Biochemist: An arginine on a helix of our target, translation initiation factor 1A from Thermoprotei, meets both chains of the starting antibody Fv.

Target: MSKKEEGSRNEFPRPDESSVVCVVEKILGGDHFIAKCSDGKKRLTRIPGRLRRKMWIKERDVVLVAPWDMQSDTKADLLYKYSNNEVRKLVQEKLIPPELLEGA

Starting Fv: VH: QVQLVQSGAEVKKPGASVKVSCKASGYTFTSYVIHWVRQAPGQGLEWMGWINPYNLNTNYAQKVQGRVTMTADTSTSTAYMDLRSLRSDDTAVYYCARLDVDYGITVWGQGTTVTVSS VL: DIVMTQTPLSLSVTPGQPASISCKSSQSLLLRNEFDYLYWYLQKPGQPPQLLIYEASNRFSGVPDRFSGSGSGTDFTLKISRVEAEDVGIYYCMQNLRDPVTFGQGTKVEIK

Computed backbone of the complex, before any changes:
Amino acid sequence: MSKKEEGSRNEFPRPDESSVVCVVEKILGGDHFIAKCSDGKKRLTRIPGRLRRKMWIKERDVVLVAPWDMQSDTKADLLYKYSNNEVRKLVQEKLIPPELLEGA
Amino acid sequence: QVQLVQSGAEVKKPGASVKVSCKASGYTFTSYVIHWVRQAPGQGLEWMGWINPYNLNTNYAQKVQGRVTMTADTSTSTAYMDLRSLRSDDTAVYYCARLDVDYGITVWGQGTTVTVSS
Amino acid sequence: DIVMTQTPLSLSVTPGQPASISCKSSQSLLLRNEFDYLYWYLQKPGQPPQLLIYEASNRFSGVPDRFSGSGSGTDFTLKISRVEAEDVGIYYCMQNLRDPVTFGQGTKVEIK
């Protein structure tokens, strides 16, 4: 296959100014979980209705979340669930600390 | 073809500064982290730091922290490493290298020799 | 800092014979029981390093199958099943799990 795609691999979302990568620490119900985030904060995270039937979230999953405008240190909405290969790439790109993934 | 082409050799006196350029071609510059690695004569490889041209974040090795600045110019697809307050033990070949998230550090520049001598 | 220790530091090999290089890290390079962030490079005289093995055991594109990597966690091995003249140079292991990125001391491989 062609090498045409080299340098254009932005196929999964990365954290930015309004999003942060977290690890699912505890499932609280079908639509909420506690996330331990790369910025050192724990957030009660809601699974928005549009994602509820599309994603199966379990403990130790790595996710992208959007902190709420109010209570941004403690509340967030789920944006995306990463595959294991995508997590490897996030580590290599220096977008998350590996300590987040070692979760004690 | 993916390439990193570095600026030419430099001879400097102790206390001066050097700025090495690393021109990227053949790929989307902002999609890949650039690492800087140096090698003193007859010695092993020593990591100096990285810059992510996507967000311009950097991290530097402790040994050079405070003396190094890594920058990127996305309009020219060029990364720069500026090392200040040069010492004789900064004499080395300086490499830029591109991180490929699938394979690790895969593409290296040709190296820039920096000689620091009185 | 993760210290990477290579043994031996020098290796003189009869052509066609095997060679083996050990790399030990001071901390595990295996994250979440998924990926070892361990890489092997060859630096031929006068050239920049070139990637041989990524993630402990995978050969990079164009690398001959006489090169193989093995190990996990803290103990890794690079093997060359039949050393050829073009294999002469300095071999480095590298970890890219944690900053600072660190290399082994290098293993010089020569033909005797």

What surrounds that arginine?

Structural biologist: The structures and binding effects here are all computational predictions, with no experimental measurements behind them. Numbering is sequential along each chain; binder residues carry VH or VL, and the rest belong to the target. The arginine, R88, forms salt bridges with VH D102 and VL E55, while VL F35 and VL Y37 lie against it. Nearby, K89, Q92 and E93 face CDR-H3, the third binding loop of VH.

Biochemist: VH D102 also pairs with K89, and VL E34 in CDR-L1 hydrogen-bonds to N84. What do VH D102F and VL E34I do together?

Structural biologist: Predicted binding is much weaker. No reliable bound arrangement emerges, so new contacts cannot be described. Replacing acids with hydrophobic groups probably suits this polar, basic helix poorly, though the individual effects are unresolved.

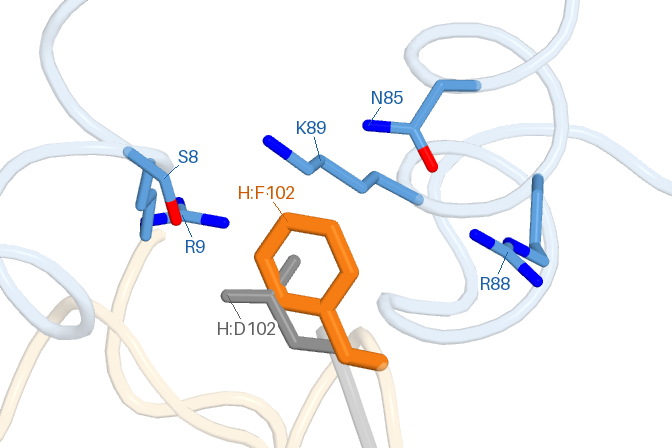
VH D102F is shown near target N85, R88 and K89, with the old side chain gray, the new one orange and target residues blue. The close-ups each come from a single predicted structure, whose polar contacts are dashed; the text goes by what most predictions agree on, which may be fewer bonds.

Biochemist: VH T106, in CDR-H3, has no consistent contact with the target. What about VH T106D?

Structural biologist: It is predicted to be tolerated, without benefit. The aspartate finds no steady partner either. Elsewhere, VH Y32 leaves G7 and VH R98 loses its salt bridge to E6, suggesting that these loop contacts contribute little.

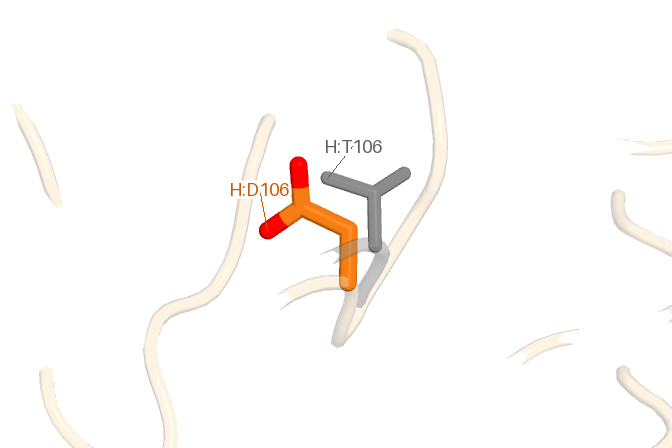
VH T106D is shown with no target residue near enough to draw.

Biochemist: VL Y37 rests against R88, V91 and Q92, and VL E55 pairs with R88 from CDR-L2. Suppose we take VL Y37D with VL E55W?

Structural biologist: Predicted binding is about the same. VL D37 hydrogen-bonds to Q92, while VL W55 and VL L31 lie against R88. The new packing may compensate for the lost tyrosine ring and salt bridge.

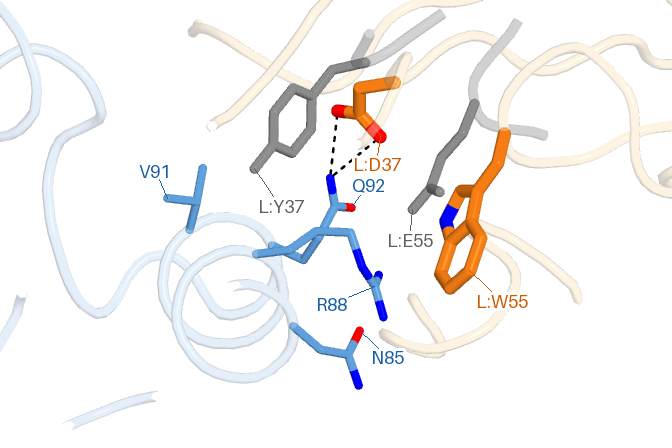
VL Y37D and VL E55W appear with target N85, R88, V91 and Q92.

Biochemist: And VL E55N alone, replacing that salt-bridging acid with an amide?

Structural biologist: This too is predicted to be tolerated, and the starting design remains the running best. The asparagine only grazes R88, so this particular salt bridge appears dispensable.

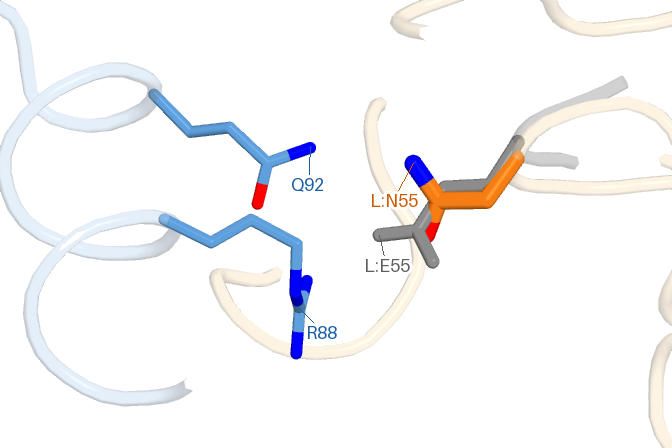
VL E55N is shown beside target R88 and Q92.

Biochemist: VH N55 in CDR-H2 brushes L95. VL R32 touches L101 and bonds to the R60 backbone despite their like charges, and VL F35 covers N84, N85 and R88. How does a variant with VH N55D, VL R32T and VL F35L fare?

Structural biologist: It is predicted to destabilize the complex severely, leaving no dependable model of the contacts. Shortening both CDR-L1 side chains may remove important support, but no single substitution can be blamed.

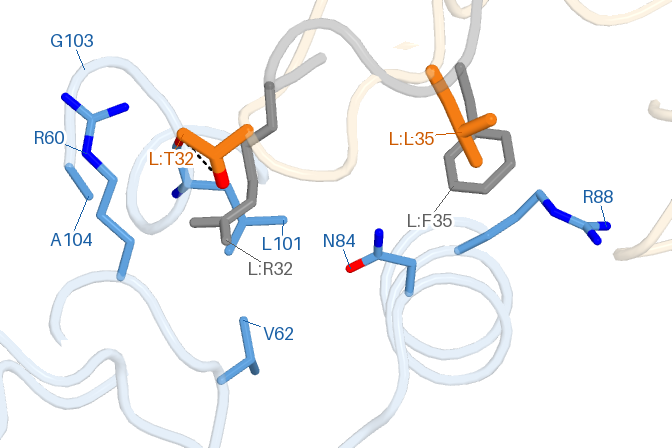
VL R32T and VL F35L appear near target R60, N84, R88 and L101.

Biochemist: VH V101 in CDR-H3 sits against K89 and E93, with a backbone hydrogen bond to R88. What happens with VH V101P?

Structural biologist: Predicted binding is much stronger, making this the running best. Proline keeps the same contacts, and VH Y54 now meets L95. Because its ring restricts the backbone, proline may hold the loop in a shape that already fits the helix.

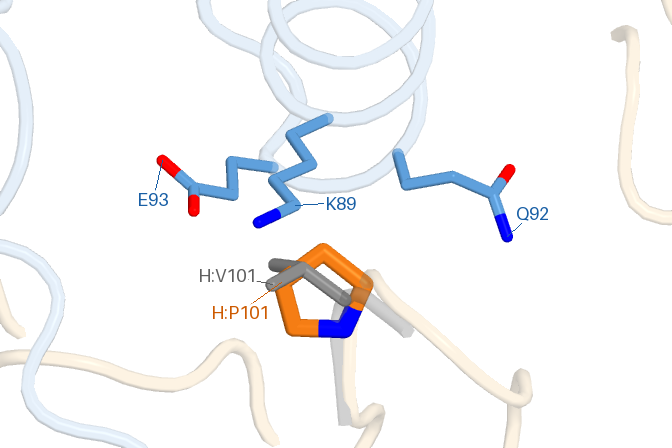
VH V101P is shown with target K89, Q92 and E93.

Biochemist: On that background, VH Y27 in CDR-H1 skims E5 and E6. Does VH Y27F matter?

Structural biologist: Predicted binding hardly changes, so it is not kept. Phenylalanine still skims E5, and VH V33 gains contact with K94. The hydroxyl seems unimportant at this edge of the interface.

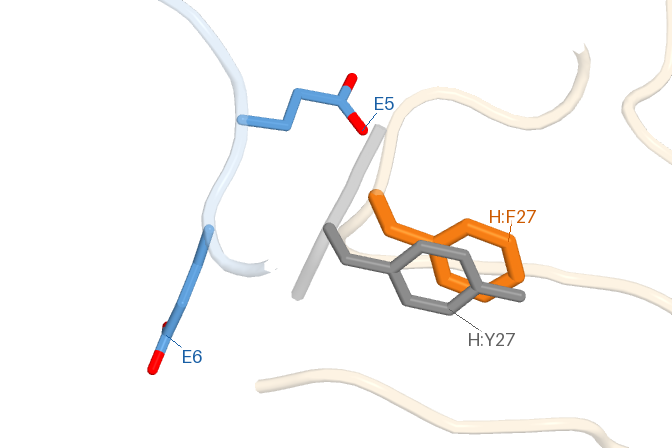
VH Y27F appears beside target E5 and E6.

Biochemist: What if VH T106D, at a position without steady contacts, accompanies VL Y37F, where tyrosine lies over R88, V91 and Q92?

Structural biologist: The pair is predicted to improve binding, and both join the running best. Phenylalanine preserves the packing, and VH D106 still lacks a target partner. VL R32 shifts from L101 to N84 and V87, hydrogen-bonding to N84. The earlier neutrality of VH T106D points toward the more hydrophobic ring, but the background differs, so the credit is uncertain.

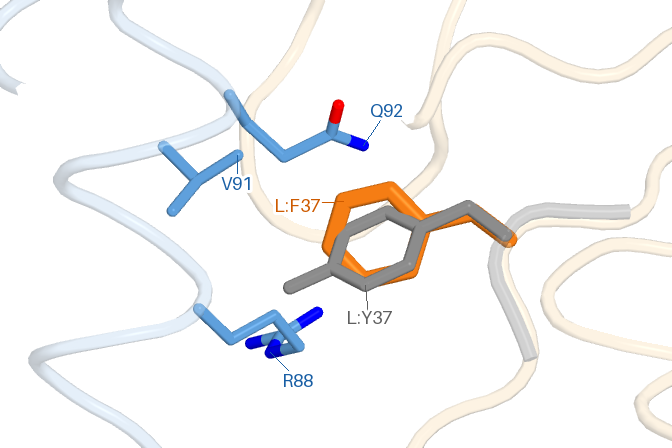
VL Y37F is shown against target R88, V91 and Q92.

Biochemist: VH L99 in CDR-H3 leans on Q92. How about VH L99Y?

Structural biologist: It is predicted to be very damaging. Tyrosine keeps the packing and adds a hydrogen bond to Q92, but VL N96 switches from Q92 to K94, and VH Y32 leaves G7. The bulky ring probably disturbs its surroundings more than the new bond can repay.

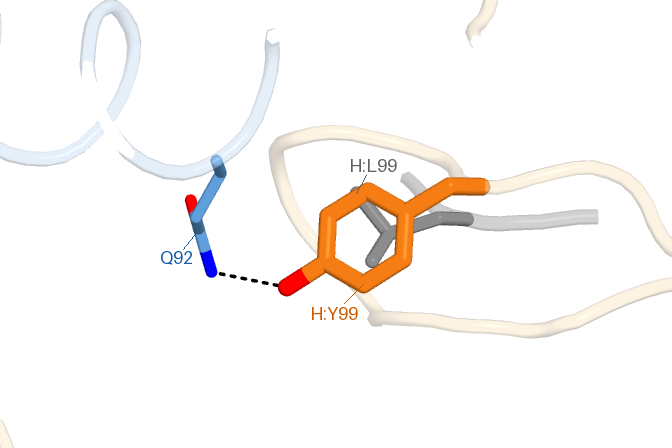
VH L99Y appears next to target Q92.

Biochemist: VH Y32 touches G7 and bonds to its backbone, while VL N96 in CDR-L3 bonds to Q92. What follows from VH Y32K plus VL N96D?

Structural biologist: They are predicted to be tolerated, and the running best stands. VL D96 retains the Q92 bond, plausibly because aspartate is also a hydrogen-bond acceptor. VH K32 merely brushes E6, again suggesting that the G7 contact is expendable.

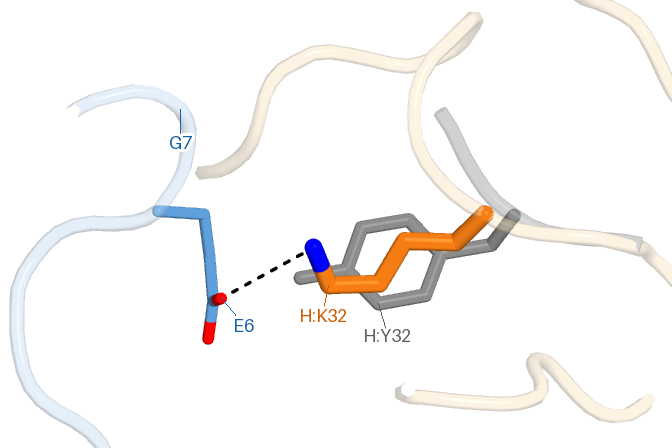
VH Y32K is shown with target E6 and G7.

Biochemist: VH Y54 in CDR-H2 now grazes R9, and VL E55 still pairs with R88. What about VH Y54D with VL E55R?

Structural biologist: That variant is predicted to impair binding. VH D54 has no consistent partner, and VL R55 brings positive charge against R88. Since uncharged replacements are tolerated there, repulsion is a likely cause, though losing the tyrosine could contribute.

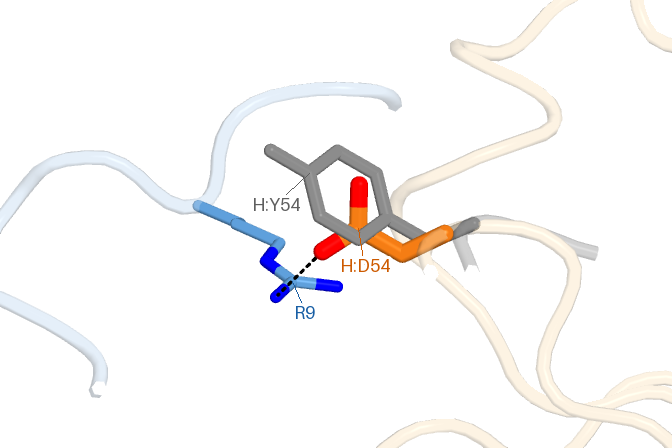
VH Y54D appears near target R9.

Biochemist: Consider VH Y32R with VH P101W, replacing the tyrosine on G7 and the proline against K89 and E93.

Structural biologist: Predicted binding is weaker. VH R32 scarcely reaches E6, while tryptophan keeps the proline's contacts and adds S8. With lysine tolerated in place of VH Y32, I suspect the loss of proline's backbone restraint, although this variant doesn't isolate it.

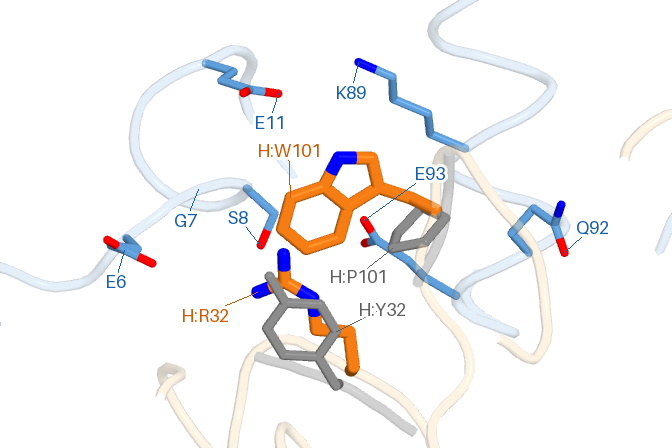
VH P101W and VH Y32R are shown among target E6, G7, S8, K89 and E93.

Biochemist: VL F35 covers N84, N85 and R88, and VL F37 covers R88, V91 and Q92. What do VL F35L and VL F37S do?

Structural biologist: Together they are predicted to destabilize the complex greatly. Leucine only grazes R88, serine only grazes Q92, and VL Y39 loses its Q92 hydrogen bond. The helix seems to need broad aromatic cover. The tolerated VL Y37D variant also lacks a ring here, but it retains VL F35 and adds VL W55.

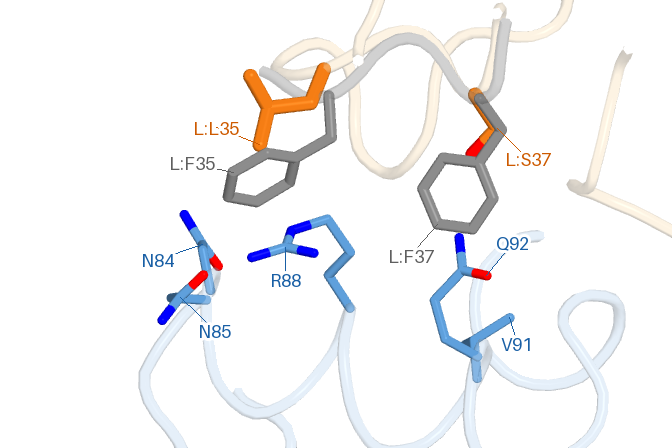
VL F35L and VL F37S appear along target N84, N85, R88, V91 and Q92.

Biochemist: VH W50 in CDR-H2 rests on K94, VH L99 rests on Q92, and VL R98 in CDR-L3 forms salt bridges with E99 and E102. How do VH W50Y, VH L99Q and VL R98Y fare?

Structural biologist: The combination is predicted to be advantageous and becomes the running best. VH Y50 stays on K94, VH Q99 hydrogen-bonds to the backbone and side chain of Q92, and VL Y98 trades the salt bridges for packing against P98 and E99. VL L31 and VL L97 also pick up V91 and P98, respectively. Slender, flexible glutamine may satisfy Q92 without tyrosine's crowding, but any of the three could supply the gain.

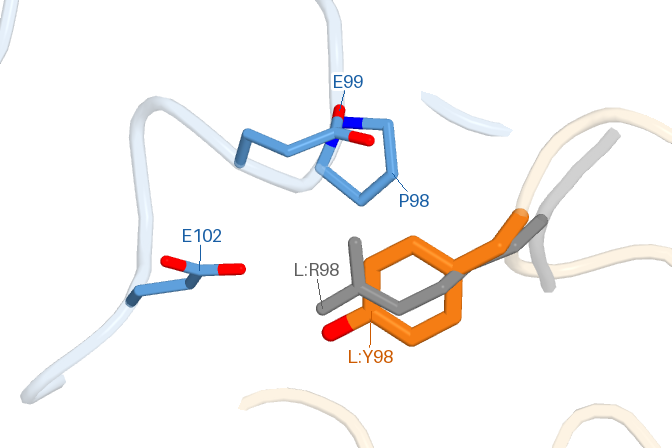
VL R98Y is shown beside target P98, E99 and E102.

Biochemist: VH T28 in CDR-H1 brushes G7. VL R32 bonds to N84 and the R60 backbone while touching V87, and VL Y98 lies on P98 and E99. What about VH T28Y, VL R32V and VL Y98K?

Structural biologist: Predicted binding is far weaker. VH Y28 meets E5, VL K98 touches E99 and pairs with E102, and VL V32 simply rests against N84. Valine cannot make arginine's side-chain hydrogen bonds, a plausible cause that fits the VL R32T variant too. Neither variant changes that position alone, however.

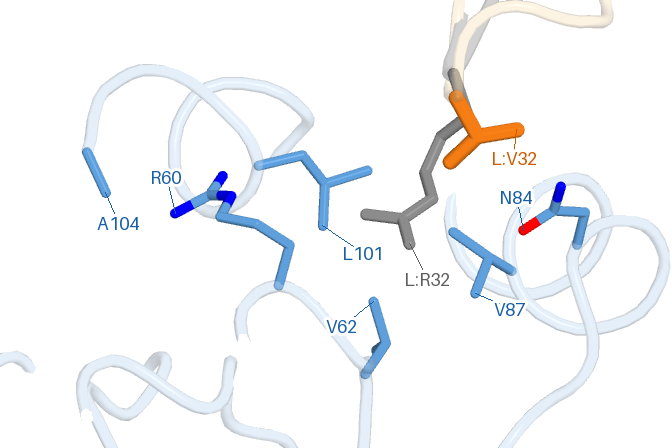
VL R32V appears with target R60, N84, V87 and L101.

Biochemist: VH G26 in CDR-H1 lightly contacts E6, and VH D102 bridges R88 and K89. What is the effect of VH G26A with VH D102F?

Structural biologist: They are predicted to impair binding. Alanine has no steady contact, and phenylalanine lies against R88 and K89 without balancing their charge. Light-chain packing against V91 and the bond from VL Y39 to Q92 also disappear. Both variants containing VH D102F suffer, which suggests that the acid matters.

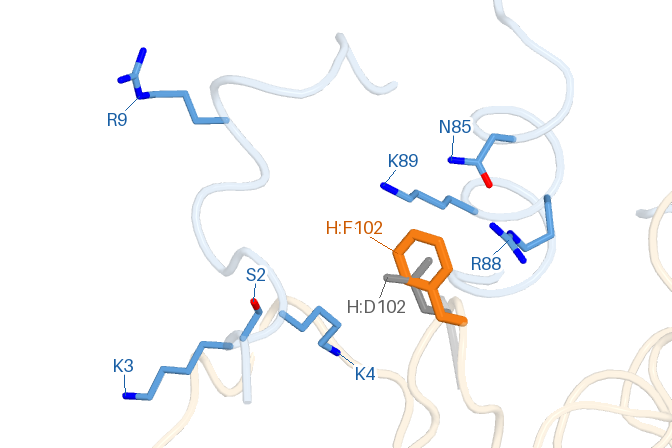
VH D102F is shown near target R9, N85, R88 and K89.

Biochemist: VH T28 grazes G7, and VH N52 in CDR-H2 bonds to the E93 backbone. What about VH T28N with VH N52G?

Structural biologist: Predicted binding is essentially unchanged, so neither is kept. Neither new residue contacts the target consistently, but VH P53 settles against E93, perhaps offsetting the lost bond.

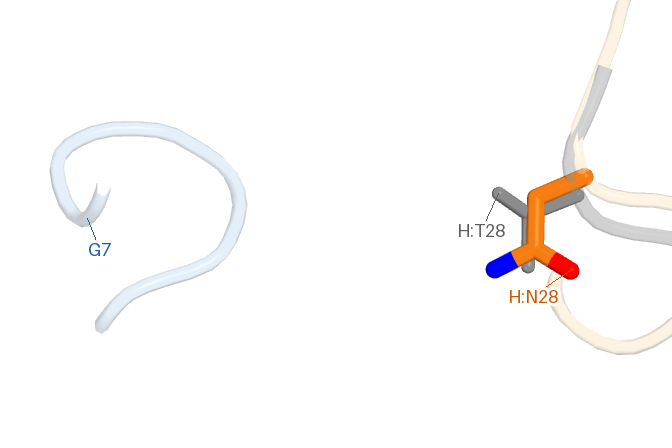
VH T28N appears beside target G7.

Biochemist: Which design is best overall?

Structural biologist: The one carrying VH W50Y, VH L99Q, VH V101P, VH T106D, VL Y37F and VL R98Y. Its predicted binding is much stronger than the starting design's, and its interface is modelled with confidence.

Its sequence: VH: QVQLVQSGAEVKKPGASVKVSCKASGYTFTSYVIHWVRQAPGQGLEWMGYINPYNLNTNYAQKVQGRVTMTADTSTSTAYMDLRSLRSDDTAVYYCARQDPDYGIDVWGQGTTVTVSS VL: DIVMTQTPLSLSVTPGQPASISCKSSQSLLLRNEFDFLYWYLQKPGQPPQLLIYEASNRFSGVPDRFSGSGSGTDFTLKISRVEAEDVGIYYCMQNLYDPVTFGQGTKVEIK

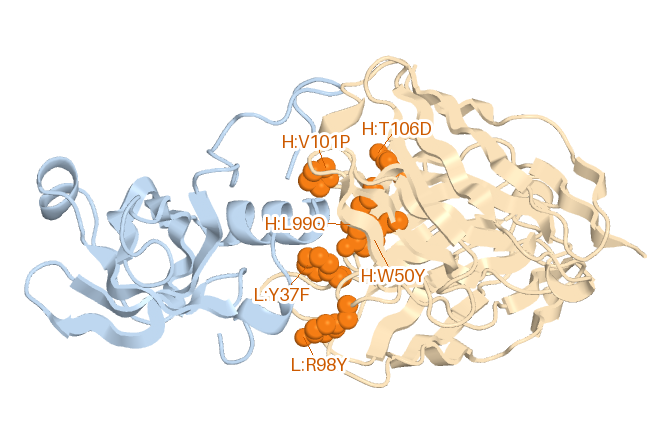
The whole final complex shows the target in pale blue, the binder in pale orange and side chains that differ from the start as orange spheres.

Biochemist: So what does this target want from a binder?

Structural biologist: The predictions favor a close fit to the helix from N84 to E93. In CDR-H3, that means a slim hydrogen-bonding residue, VH Q99, facing Q92; a rigid VH P101 against K89 and E93; and an acid, VH D102, beside R88 and K89. In CDR-L1, they favor the aromatic VL F35 and VL F37 around R88, with the long, polar VL R32 reaching N84 and the R60 backbone. Farther along, VH Y50 and VL Y98 offer rings to K94 and P98. Only the proline's benefit is isolated; the other preferences are inferred from combined substitutions.

Contacts with the loop around G7 look negotiable, as does the VL E55 salt bridge. The predictions argue against a bulky ring at VH position 99 and, less directly, against positive charge facing R88, a hydrophobic replacement for VH D102, or trimming back the large CDR-L1 side chains without replacing their contacts.